# Shaping a minibinder against a Lichtheimia Nudix protein

The starting design was a 74-residue minibinder built from helices and strands, and the modelling could not place it on its target with any certainty. That target was a Nudix hydrolase domain-containing protein from Lichtheimia.

Target sequence: MLTASNPRPTGFPMAESNPPMAEKPKKKKPIRQAVGVVVGDPATGRILMLTSRKRQGALVLPRGERAEGEEADAAALRVLQEEGSIQATGVLNRLGTYIEANKRGKTIAHHWMYEIPYTRTTIITKRPPLPTSSAASQGEDEENNERTRVWVTFEQALQATMDRPMSRLALTNSSFAKHRQ

Starting binder sequence: MNAVEEVVARFAGFLKRQHPEWSDADVERYIDDAGRFIIEPQDSGSNIYIVSLRGVQWAVLLDKPPDFDPIRLN

Computed backbone of the complex, before any changes:
């Protein structure tokens, strides 16, 4: 381990990030426009999480990109359908709007976080698979990209998002942060 | 320099004051290793920005001198 003094703030372990540094092109990166959602079941108080594609065993809130020209709340609903297979008709609250910046102070992303309540009418099956165009696709196997939904307690959601500050902020701003005082 | 750049610069200076043994590279690594330097602007014209880093929130007050320490909120 390095001797670098990387003091660990209380409550956050230092994550061992892998340095999978691919070569970076020199071009300017566009500022990412991202949305995320807290989906809560008011009958149980449980929060929707999804299995992470990248960290086995980890859980994340549903999130994705906001397309150019797309309203942020519409993006949140679309992302929930695409990532969580849940169709909802509207958002309940905007939980926060955040700027992510690098160490030089350059903005690298904007984030919008929304709360969406779960009701029985909000669950759908997988996206329909198809256009009939056989597109296919040789070598396309996106069908296995669906994430598993896991409903956890609020405290479990906080634990699962210890290293994801916008997810933690959104959870703490949500209706499910009971007695938030 | 825009306001977000100023907030980050002031917070980096604050980290160096808290950790005088850190080089500039140590500060940059601390911020990069956190992965999520999150800034929430407050009302327009207030010059107040909430910075979240490693689960701690700080108020950065741009109408104060650059060496005024951010105020811890939690």
């Amino acid at each position: 381990m390095l001797t670098a003094s990387n003091p660990r703030p209380t409550g956050f372990p230092m994550a061992e990030s892998n340095p999978p540094m691919a070569e970076k092109p020199k071009k300017k990166k566009p500022i990412r426009q991202a949305v995320g959602v807290v989906v809560g079941d008011p009958a149980t108080g449980r929060i929707l999480m999804l299995t992470s594609r990248k960290r086995q065993g980890a859980l994340v809130l549903p999130r994705g990109e906001r397309a150019e020209g797309e309203e942020a709340d519409a993006a949140a609903l679309r992302v929930l359908q695409e990532e969580g297979s849940i169709q909802a008709t509207g958002v309940l609250n905007r939980l926060g709007t955040y700027i992510e910046a690098n160490k030089r102070g350059k903005t690298i992303a904007h984030h919008w976080m929304y709360e969406i309540p779960y009701t029985r009418t909000t669950i759908i099956t997988k996206r329909p698979p198809l256009p009939t165009s056989s597109a296919a696709s040789q070598g396309e196997d996106e069908e296995n990209n669906e994430r598993t939904r896991v409903w956890v307690t609020f405290e479990q959601a906080l634990q699962a998002t210890m290293d994801r500050p916008m997810s933690r902020l959104a959870l703490t701003n949500s209706s499910f942060a009971k007695h938030r005082q | 320099m825009n306001a977000v750049e100023e907030v980050v610069a002031r917070f980096a200076g604050f980290l160096k004051r808290q950790h005088p043994e850190w080089s500039d590279a140590d500060v940059e690594r601390y911020i990069d290793d956190a992965g999520r330097f999150i800034i929430e602007p407050q009302d327009s014209g207030s010059n107040i920005y909430i910075v979240s880093l490693r689960g701690v929130q700080w108020a950065v007050l741009l109408d104060k001198p650059p060496d005024f320490d951010p105020i811890r909120l939690n």

All structures and binding outcomes described here were computed, and none was measured. Each trial made one or more changes to the template, meaning the best design up to that point, and was judged against it.

## The binder's helices

Trial 1 made R29V in the binder's second helix. Carrying this change, the binder was predicted to bind less well than the template. A long, charged side chain gave way to a short, branched one that generally suits helices poorly. Neither design had a reliable placement, so contacts could not explain the loss.

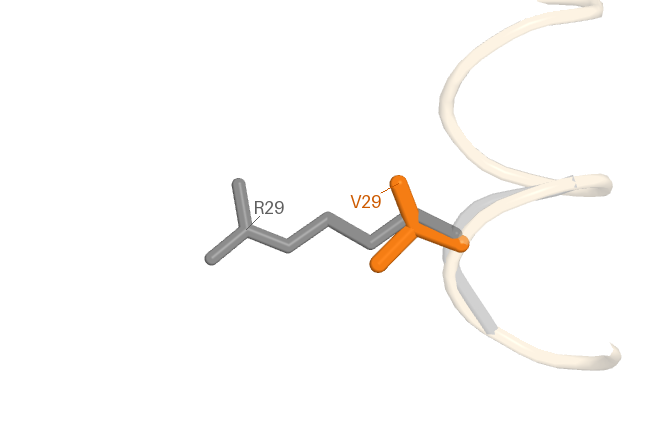
R29V, with the old binder laid onto the new pose, the old side chain gray and the new one orange; target residues, blue in close-ups, are too distant to be drawn here. Each close-up shows one of several predicted models, with close polar atoms joined by dashes; the text follows the consensus of the predictions, so the two can differ.

Trial 2 made Y30K, one position further along. Binding to the target, given this change, dropped in the prediction. Trading an aromatic ring for a flexible, charged chain may have cost some packing within the binder, but again there was no dependable interface to inspect.

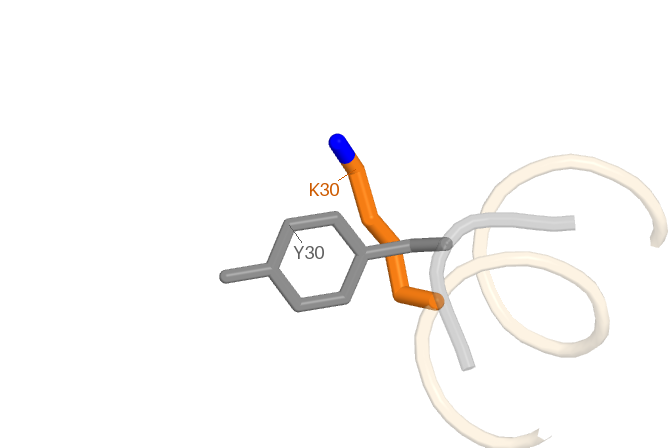
Y30K, with the old binder laid onto the new pose and no target residue near enough to draw.

Trial 3 checked V8S, in the first helix, in silico, and it looked like a downgrade. Serine is smaller and more polar than valine and offers less surface for packing. The binder's position stayed uncertain, which left the cause open.

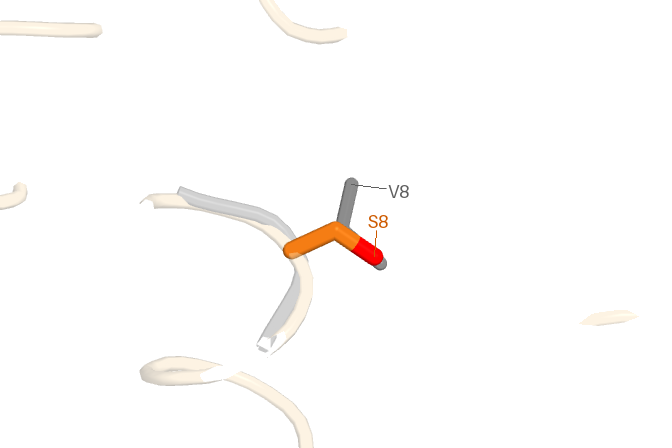
V8S, with the old binder superimposed on the new pose and no target residue in range.

Trial 4 paired V4Q with V8N, and the prediction was that binding would weaken if both were introduced. Two hydrophobic side chains on the first helix became polar amides. No settled pose emerged, and the two effects could not be separated. The starting design remained the template.

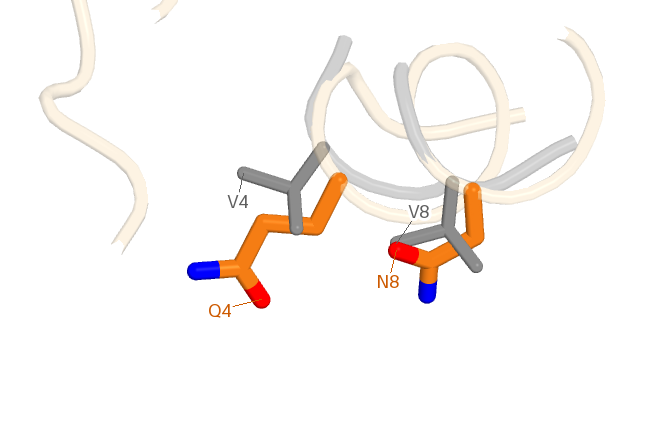
V4Q and V8N, with the old binder laid onto the new pose and no target residue close enough to show.

## The binder's strands

Trial 5 made L53F in the second strand. Carrying it, the binder was improved in predicted binding, and it became the template. The complex now had a definable pose, yet F53 made no consistent contact with the target. The larger ring may have helped indirectly through the binder's own packing, though the contacts did not establish this.

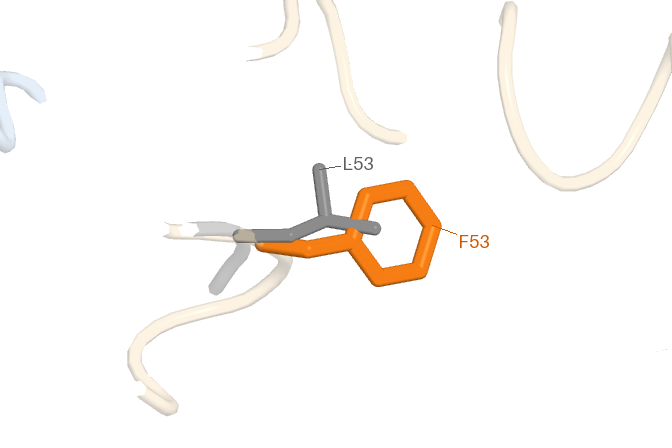
L53F, with no target residue near enough to draw.

Trial 6 combined F37L and P41L in the first strand. Given this pair, modelled binding rose sharply, and both changes were carried forward. Binder position 37 kept its backbone hydrogen bond to the backbone of target A101. At position 41, proline had only rested against target I99, whereas leucine packed against both T97 and I99 and formed a main-chain hydrogen bond with T97.

Proline has no amide hydrogen to donate, so replacing it plausibly let the binder's strand pair further along the target's strand. Elsewhere, binder E28 gained a salt bridge to target R104, and binder E5 lost its packing against target K106. This trial alone could not divide the credit between the two changes.

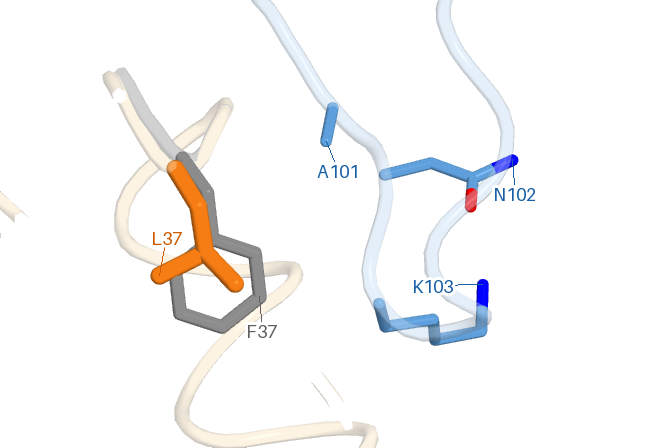
F37L, with target residues A101, N102 and K103.

## The loop before the first strand and its neighbours

Trial 7 checked R36L together with E40D computationally, and the pair looked like a severe downgrade. In the template, the binder's loop residue R36 lay against target E100, N102 and I108, while its strand residue E40 lay against target Y98. The variant could no longer be placed reliably. Either the loss of arginine or the shorter reach of aspartate could have been responsible.

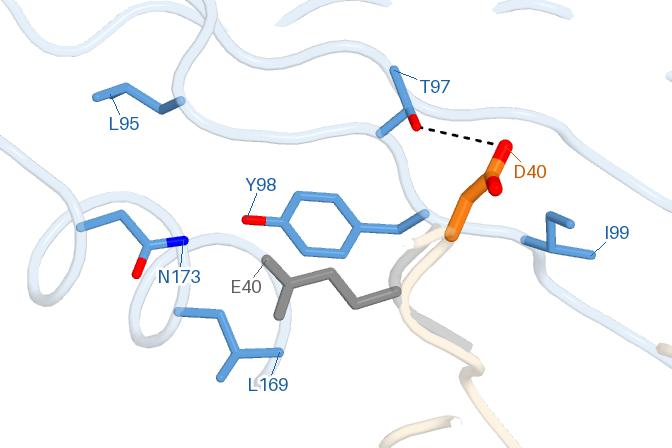
E40D, with target residues L95, T97, Y98, I99, L169 and N173.

Trial 8 joined E28D with R36G, and binding was expected to weaken greatly if both were introduced. On the binder's second helix, D28 preserved the glutamate's packing against target K103 and its salt bridge to target R104. Binder G36, however, gave up the arginine's contacts and only grazed target A101. That pointed toward glycine, which removes the side chain and loosens the backbone, although neither change was tested alone.

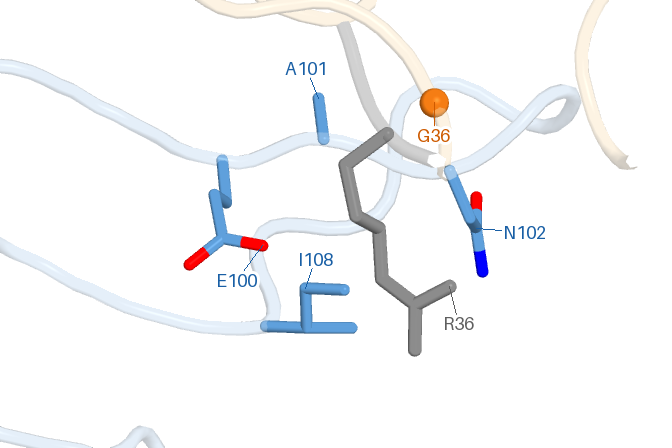
R36G, with target residues E100, A101, N102 and I108.

Trial 9 made R36P by itself. Carrying proline, the binder was predicted to bind better than the template, and the change was kept. P36 still packed against target E100 and I108, though no longer against N102. A positive charge was evidently dispensable here. Proline restricts the backbone, so it may have held the loop in a useful shape while its ring supplied a compact packing surface.

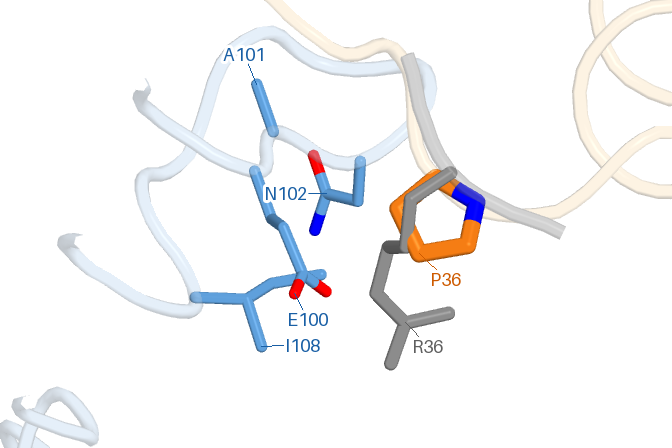
R36P, with target residues E100, A101, N102 and I108.

## Around the target's lysine-rich loop

Trial 10 made L37F, restoring the binder's original residue. Given this reversal, computed binding dropped, and L37 stayed. Both residues made the same backbone hydrogen bond with target A101. The differences lay elsewhere: binder V4 lost its packing against target I99, while binder E28 gained a salt bridge with target K103. The bulkier ring may have shifted how the helices sat. In this template, leucine had an advantage of its own.

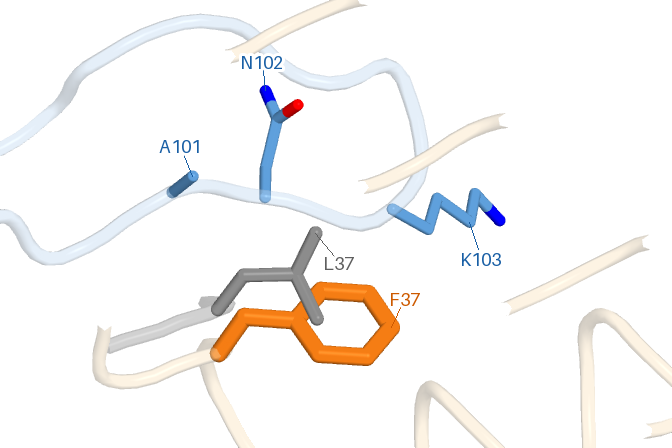
L37F, with target residues A101, N102 and K103.

Trial 11 checked V8R in silico, and it looked like a major downgrade. Binder V8 had nestled against K103 and G105 in the target's loop, and with arginine there the complex had no dependable pose. That loop also carries R104 and K106, so a long, positive side chain probably met both crowding and repulsion. Serine had also fared worse at this position in the starting design, consistent with a preference for a compact hydrophobic residue.

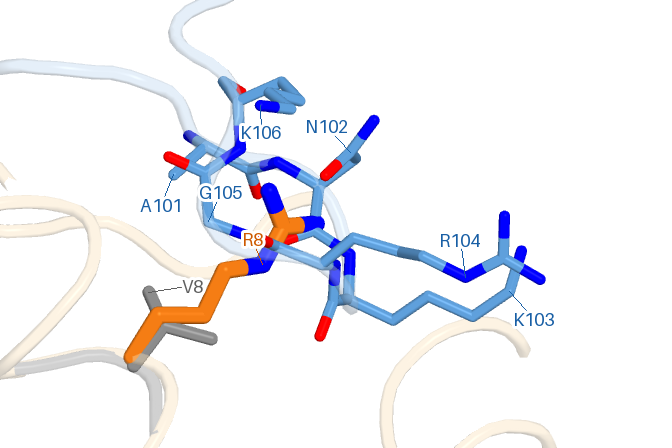
V8R, with the variant laid onto the earlier design's pose beside target A101, N102, K103, R104, G105 and K106.

## The ends of the paired strand and the flanking contacts

Trial 12 made L41P, and the model indicated that binding would weaken greatly if this proline returned. Binder P41 still touched target I99, but the packing and backbone hydrogen bond with target T97 disappeared. So did the salt bridge from binder D43 to target R94. This isolated the other change from trial 6 and supported the inference that proline cut the strand pairing short. The same residue that had helped in the loop was costly within the strand.

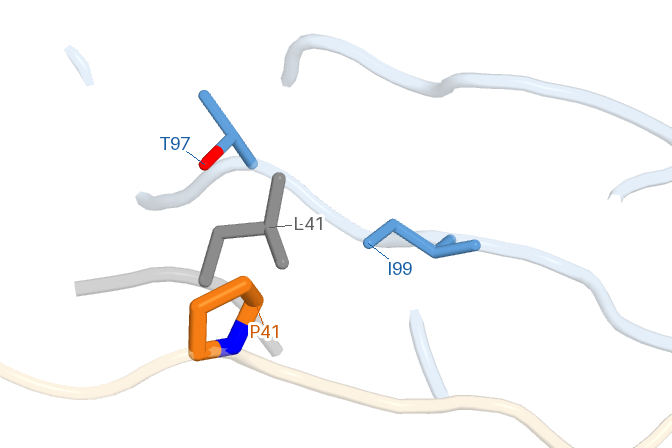
L41P, with target residues T97 and I99.

Trial 13 made D43F in the loop after the first strand. Carrying it, the binder was impaired in predicted binding relative to the template. Aspartate had formed a salt bridge with target R94, whereas phenylalanine found no lasting partner on the target. The added hydrophobic surface apparently could not make up for the lost charge pair.

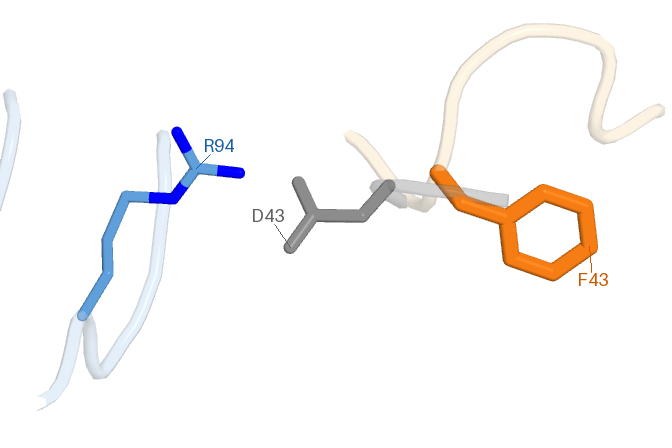
D43F, with target residue R94.

Trial 14 combined P36R and L41P. Given both reversals, modelled binding fell steeply. Binder P36 had packed against target E100 and I108. Arginine instead lay against target E100, R164 and P165, forming a salt bridge with E100 and a hydrogen bond to the backbone of target D163. It also came close to the like charges of target R32 and R164.

Binder position 41 again lost its hold on target T97, and binder D43 again lost its bridge to target R94. Since L41P alone had caused a large drop, the arginine's share was uncertain. Its new polar contacts did not rescue the design.

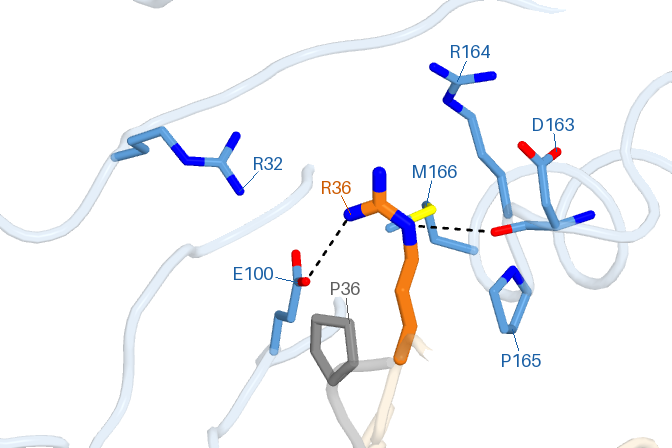
P36R, with the old binder laid onto the new pose beside target R32, E100, D163, R164, P165 and M166.

Trial 15 checked V8Y with P36Y computationally, and the result looked far worse than the template. Binder V8 had fitted against target K103 and G105, and binder P36 against target E100 and I108. With tyrosine at both positions, no trustworthy placement remained. The large rings may have crowded these sites, or the loop may have missed proline's rigidity, but the trial could not distinguish these explanations.

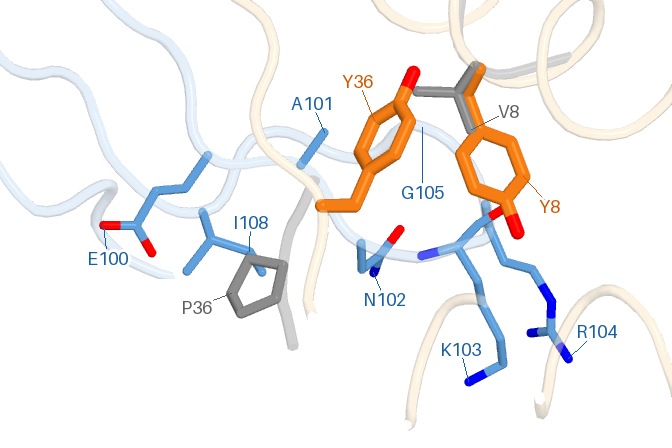
V8Y and P36Y, with the variant laid onto the earlier design's pose beside target E100, A101, N102, K103, R104, G105 and I108.

## The whole interface

The best design overall came from trial 9 and carried R36P, F37L, P41L and L53F. It was predicted to bind far better than the starting design, and its interface was modelled with confidence.

Final binder sequence: MNAVEEVVARFAGFLKRQHPEWSDADVERYIDDAGPLIIELQDSGSNIYIVSFRGVQWAVLLDKPPDFDPIRLN

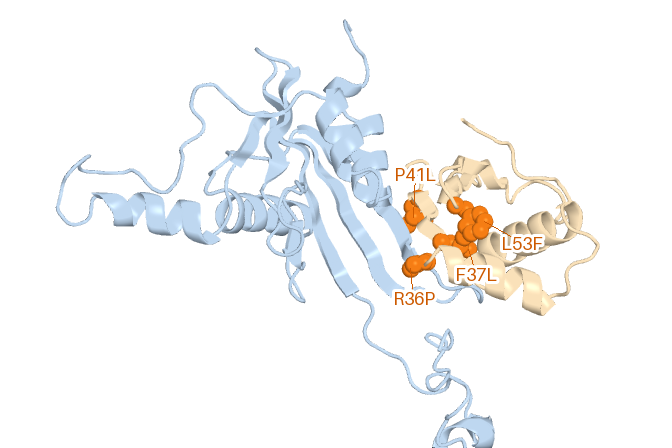
The whole final complex, with the target pale blue, the binder pale orange and the side chains that differ from the start shown as orange spheres.

The predictions favored a binder that paired a strand with the target's, with binder L37, I39 and L41 making backbone hydrogen bonds to target A101, I99 and T97, respectively. Side chains surrounded this pairing. Binder I38 packed against target Y98, E100, P165 and M166, while binder E40 lay against Y98 and hydrogen-bonded to target N173. Binder V4 met target I99, and binder Q57 met target L169.

Acidic binder residues matched the target's positive charges: E5 with K106, E28 with R104, D32 with K103 and D43 with R94. Of these, only D43 was tested by a single change.

Among the residues tried, the predictions favored compact valine at binder position 8, rigid proline at 36, leucine at 37 and 41, aspartate at 43 and phenylalanine at 53, the last without steady target contact. They disfavored proline at 41, phenylalanine at 37 or 43, and serine or arginine at 8. Above all, they favored an uninterrupted strand pairing, with no bulky, positive side chain at position 8 facing the target's lysine-rich loop.